# Mutating a minibinder against a DUF192 protein

Target, a DUF192 domain-containing protein from Thermodesulfobacteriota: MVALARSAGGAGGQEVSEHGNPWVRVTVGKVAVQAEAVRTPERLYLGLSYRSELPEGRGMLFFMPAKQMQTFCMRGMRFPLDLIWISDGRVAGITPNVPPTFPGNLPSPASVTHVLEVPGGFAHQYGIKAGDRVRWQ

Starting binder, 66 residues: GMGVMTVSQLISMVRMLRKKVRKGEFTKDDEIVLKELLDQYKDSEDGDEKALYELVKEVLEEYDAQ

The predicted pose of the binder on its target:
Amino acid sequence: MVALARSAGGAGGQEVSEHGNPWVRVTVGKVAVQAEAVRTPERLYLGLSYRSELPEGRGMLFFMPAKQMQTFCMRGMRFPLDLIWISDGRVAGITPNVPPTFPGNLPSPASVTHVLEVPGGFAHQYGIKAGDRVRWQ
Amino acid sequence: GMGVMTVSQLISMVRMLRKKVRKGEFTKDDEIVLKELLDQYKDSEDGDEKALYELVKEVLEEYDAQ
């Protein structure tokens, strides 16, 4: 059974977000997240910066240009995030509950293909851990 | 978001955004990216970083002129 994380608005029939990013439904272990997909350099750079909130059940799925070690940051963030590092369809690691004011670099624990950003505390709340399967559609 | 991009990678990104300006595909979020880069590199002493800064300025000016 896939437990659905709560989501706020925007899902019914819309193909792209208010920011022009395609929607994807991401399943992490037993939990589904409605995520904005970002793939171009400028969208990977911007991420969720300057957004006022990230509602429960929402996230952003970063499609990395190559499978490699990645460095993320909280530049321009206004709320805490969990960073879920993904390698070939599985959680490679989690950097949990990063405060929006964190000034430094956030390195991946391994080479990754994708990164999922979700509200801070998500992984603890839903028991997400390294090795969990990740899919999206 | 993605935290480490080389100056060369940033220049390539800004050139791509210039193409979006010229095609009428430039968005509010694209403008935010350029303004962030403008602020980040405005006082740089490095030659490559200065080139990036000047390119960002040029693209924003081109957008504002439309």

The site includes a target helix spanning P41 to L46, with Y50 and R75 on nearby loops. Two binder helices meet this surface, while the binder's N-terminal loop hydrogen-bonds to the backbone of target L44, T71 and C73. All structures and outcomes here are computed predictions, plausible but untested by experiment.

## M2→V + D30→S

Binder M2 touches target L44 and M64 and hydrogen-bonds to R75 through its backbone. Binder D30 forms a salt bridge with target R43, close to the like charge of E42. Checked in silico, the pair looks like a large downgrade.

V2 touches target L44 and F72 but loses M64 and R75, while S30 only grazes E42. Binder D29 takes over the salt bridge, apparently without compensating. Either mutation could be responsible, and the start remains the working design.

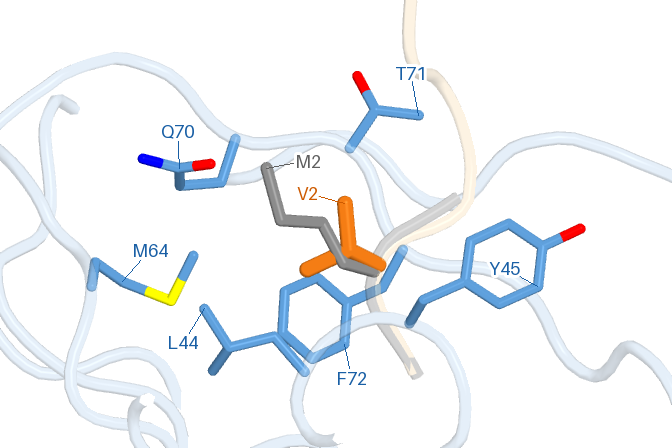
M2→V near target L44, M64 and F72, with the old side chain gray, the new one orange and target residues blue. Each close-up shows one of several predicted models, with close polar atoms joined by dashes; the text counts only contacts that most of the models share.

## G1→P

Binder G1 uses its backbone to hydrogen-bond with target C73 and E117. If the binder takes on proline here, its engagement will likely be enhanced.

P1 loses the E117 bond but keeps the one to C73, and its ring rests against target C73 and M77. Binder M2 also reaches target F72. Added nonpolar contact probably explains the gain, and P1 is carried forward.

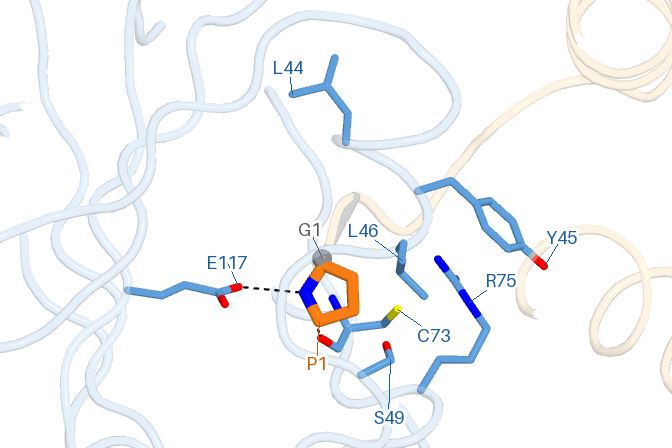
G1→P with target C73, R75 and E117.

## M13→F + L17→V

In the binder's first helix, M13 touches target P41 and E42, and L17 touches E42. This variant looks like a far worse binder than the working design in the model.

No reliable bound arrangement emerges, so contacts cannot explain the result. Both mutations are dropped.

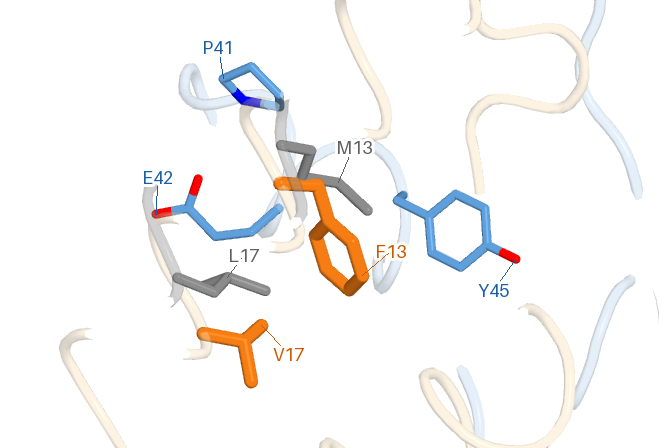
M13→F + L17→V with target P41, E42 and Y45.

## P1→D + M2→I

Binder P1 lies against target C73 and M77, and M2 against target L44, M64 and F72. Following these mutations, the binder is expected to bind less tightly.

I2 retains methionine's contacts. D1 gains hydrogen bonds to target L48, S49 and E117, but gives up proline's packing and brings negative charge near E117. Those costs may outweigh the new bonds, and neither mutation is kept.

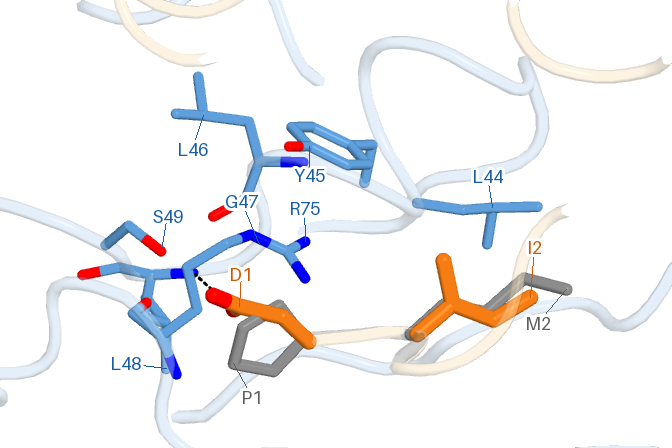
P1→D + M2→I with target L44, L48, S49 and R75.

## L17→V + V33→F

Binder L17 meets target E42, while V33, in the second helix, sits against target Y45 and L46. Swap in this pair and the predicted result is a much weaker binder.

V17 still touches E42. F33 trades L46 for E42, and binder E36 and Q40 lose contact with target Y45. The bulky ring may disturb its neighbours, though L17→V could also contribute. The pair is discarded.

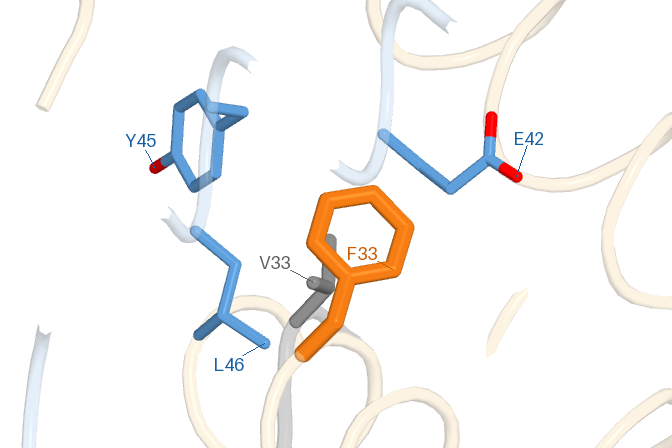
V33→F with target E42, Y45 and L46.

## V33→E

Here binder V33, next to target Y45 and L46, changes alone. Relative to the working design, glutamate greatly weakens the modelled association.

E33 keeps both neighbours and adds a salt bridge to target R43, which loses its hydrogen bond to binder T27. Partly burying a charge probably costs more than the bridge returns. Valine stays.

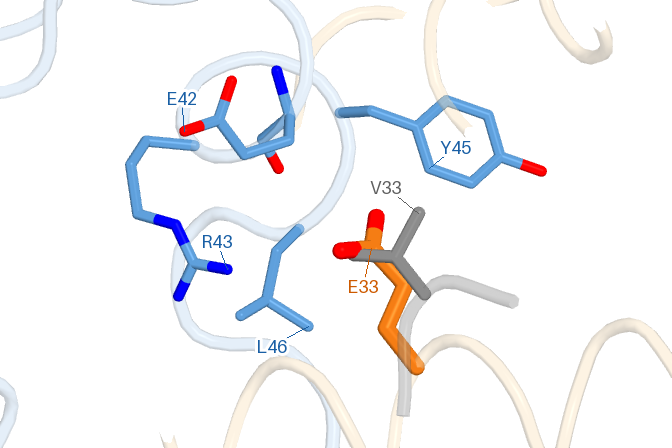
V33→E with target R43, Y45 and L46.

## Q40→R

Binder Q40, in the second helix, hydrogen-bonds to target Y45. Checked computationally, arginine looks like a wash.

R40 preserves that bond but brings positive charge near target R75, while binder E36 switches its hydrogen bond from target Y50 to Y45. These effects may roughly balance, and Q40 stays.

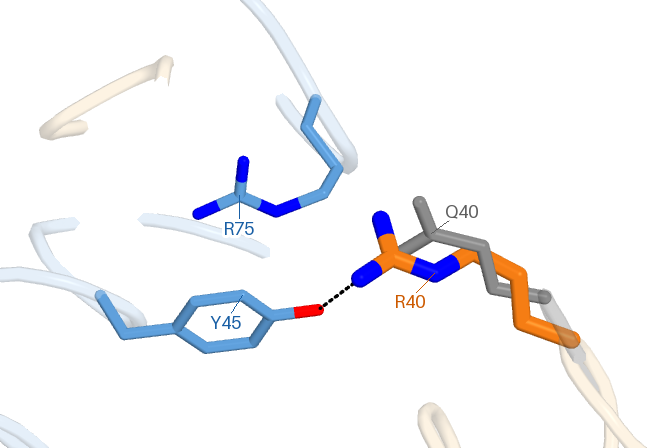
Q40→R with target Y45 and R75.

## L17→Y + E36→T

Binder L17 touches target E42. Binder E36, in the second helix, lies against target Y45 and R75 and hydrogen-bonds to Y50. If the binder takes on both mutations, engagement will likely be severely impaired.

T36 keeps only the Y50 bond. Y17 still meets E42, but binder K20 loses its salt bridge there, and binder T27 its bond to target R43. Losses along both helices may contribute, and the pair is dropped.

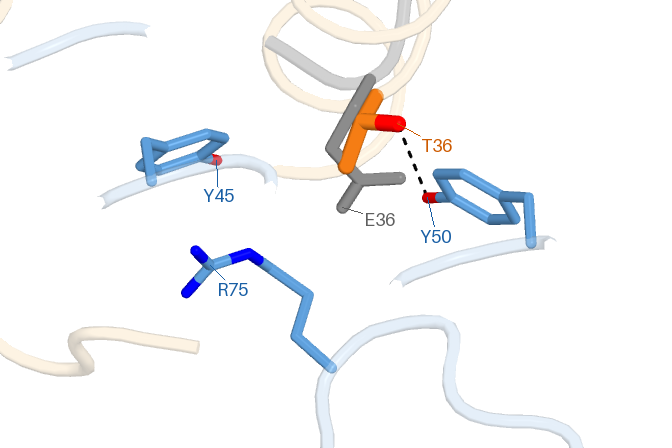
E36→T with target Y45, Y50 and R75.

## E36→K

This mutation reverses the charge of binder E36, beside target Y45, Y50 and R75. The variant looks like a far worse binder in the prediction.

K36 touches only Y50, and binder Q40 loses its bond to Y45. Repulsion from R75 is a plausible cause. The working design stands.

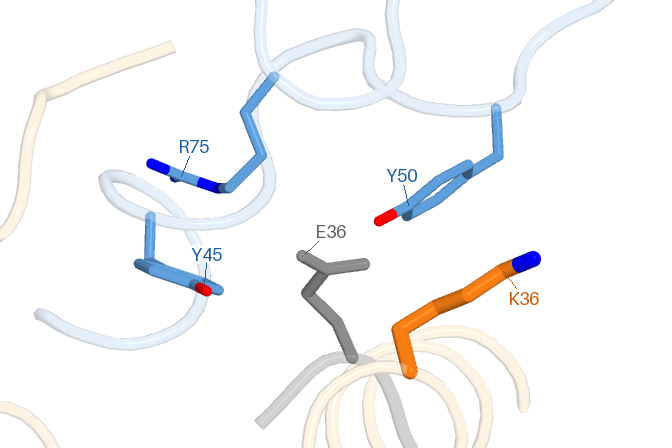
E36→K with target Y45, Y50 and R75.

## M13→I + E36→D

Binder M13 contacts target P41 and E42, while E36 contacts target Y45, Y50 and R75. Following these mutations, the binder is predicted to bind more tightly.

I13 keeps the same partners. D36 hydrogen-bonds to both tyrosines and forms a salt bridge with R75. The shorter acid seems better placed, although neither mutation is tested alone here. Both enter the working design.

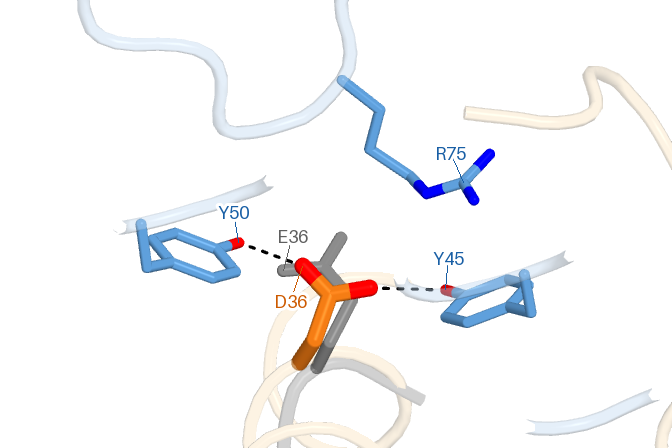
E36→D with target Y45, Y50 and R75.

## P1→F + G3→L

Binder P1 touches target C73 and M77, and G3 pairs with the backbone of target T71. Swap in both larger residues and predicted binding ends up about level with the working design.

F1 reaches target F72, M74, L81, L83 and E117. L3 meets target L44, Q70 and F72, taking over binder M2's backbone bond to L44. The loop appears to exchange old contacts for comparable ones, and the pair is not adopted.

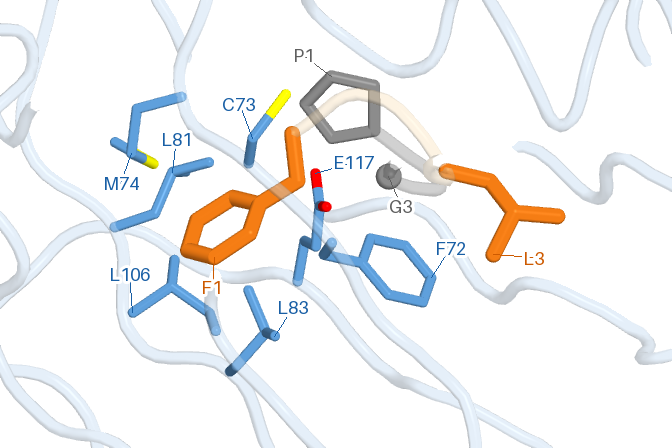
P1→F + G3→L with target F72, M74, L81 and L83.

## V4→K + I13→M

Binder V4 grazes target N105, and I13 touches target P41 and E42. Relative to the working design, these mutations leave the computed association essentially unchanged.

K4 lies along target T71 and N105, and M13 adds target Y45, while binder M16 loses target E42. Unless K4 masks a loss, methionine serves about as well as isoleucine, which points to D36 for the earlier gain. V4 and I13 stay.

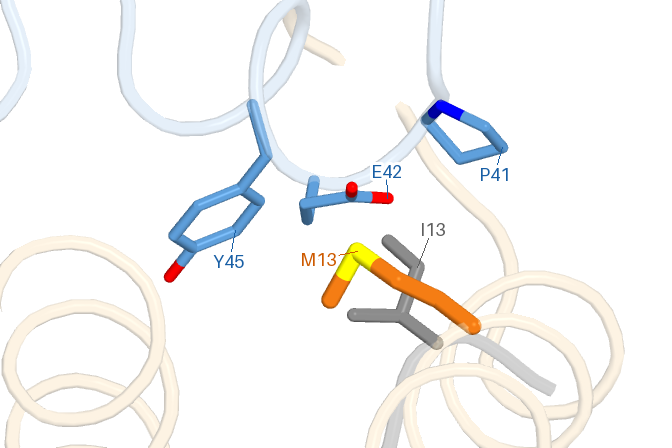
I13→M with target P41, E42 and Y45.

## G3→L + K20→R

Binder G3 bonds to the backbone of target T71, and K20, in the first helix, forms a salt bridge with target E42. Checked in silico, the pair looks like an upgrade.

R20 keeps the bridge. L3 bonds to the backbone of target L44 and nestles among L44, M64, Q70 and F72. Binder P1 leaves target C73 for F72, M74 and L81. Fuller hydrophobic packing is a likely reason, though R20 may contribute. Both are carried forward.

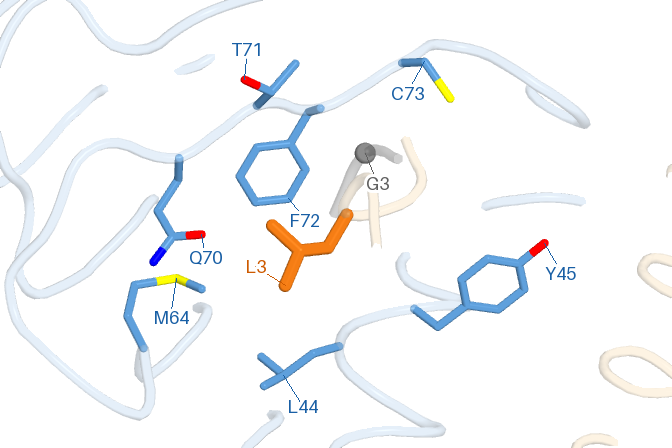
G3→L with target L44, M64, Q70 and F72.

## L37→M

Binder L37, in the second helix, rests against target Y45. If the binder takes on methionine, its engagement will likely be preserved.

M37 keeps that contact, and binder M5 reaches target L44. A similarly sized nonpolar chain seems to do the same job. L37 stays.

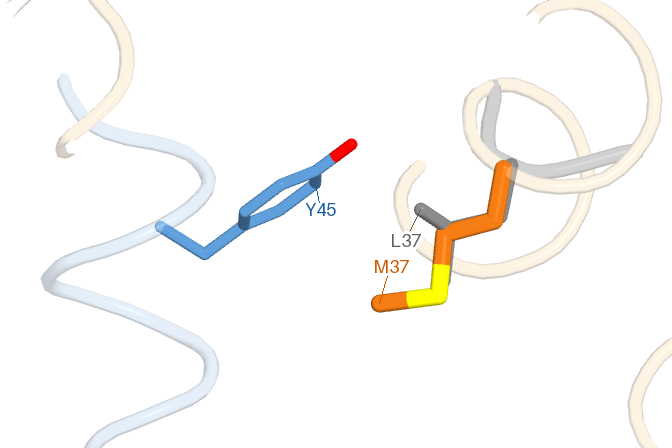
L37→M with target Y45.

## M5→F + M16→N

Binder loop residue M5 touches target P41 and Y45, and M16, in the first helix, touches target E42. In the model, this variant looks like a worse binder than the working design.

F5 adds target L44, but binder M2, L3 and V4 lose target Y50, Q70 and F72, respectively. N16 makes no lasting contact. Either a displaced loop or the lost helix contact could explain the decline, and neither mutation is kept.

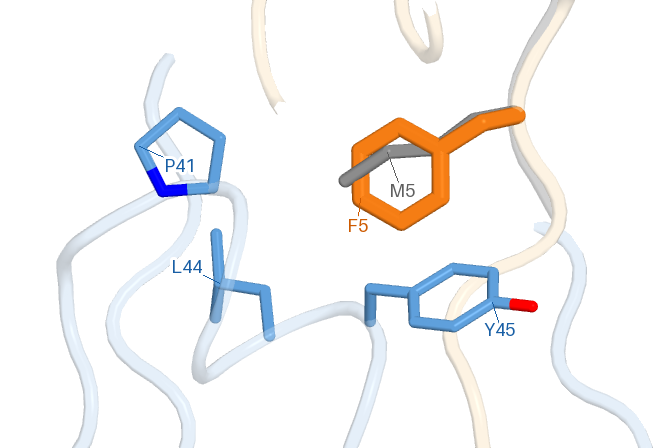
M5→F with target P41, L44 and Y45.

## L37→W

Binder L37, against target Y45, now becomes aromatic. Relative to the working design, tryptophan weakens the predicted association.

W37 touches and hydrogen-bonds to Y45, while binder Q40 loses its own bond to that tyrosine. The large ring may crowd this spot, and leucine stays.

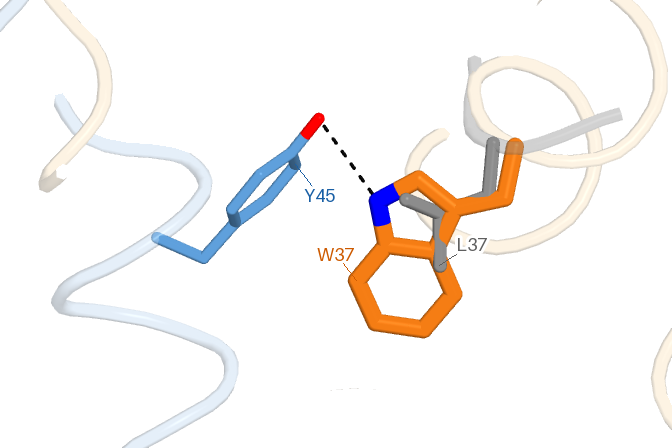
L37→W with target Y45.

## The final design: G1→P + G3→L + M13→I + K20→R + E36→D

The best design overall is predicted to bind far better than the start.

Final sequence: PMLVMTVSQLISIVRMLRKRVRKGEFTKDDEIVLKDLLDQYKDSEDGDEKALYELVKEVLEEYDAQ

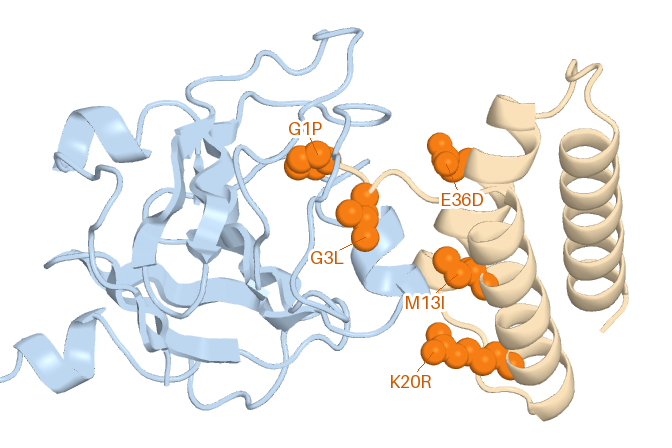
The final complex, with the target pale blue, the binder pale orange and side chains that differ from the start as orange spheres.

## What this target wants

The predictions favor a nonpolar N-terminal loop that also pairs with the target's backbone. Binder P1 fits against target F72, M74, M77 and L81, and binder L3 against target L44, M64 and F72. Designs carrying aspartate at position 1, valine at 2 or phenylalanine at 5 fare worse, though each includes another mutation.

Around target Y45, they favor moderately sized nonpolar side chains: valine at binder position 33, leucine or methionine at 37, and isoleucine or methionine at 13. They disfavor an acid at 33 and tryptophan at 37. Paired mutations also suggest caution with phenylalanine at 13 or 33, and with replacing binder M16 or L17.

Finally, the predictions favor complementary charges: arginine or lysine at binder position 20 for target E42, probably aspartate at 30 for target R43, and an acid at 36 for target Y45, Y50 and R75. At position 36, aspartate appears the best fit and lysine is the clearest residue to avoid.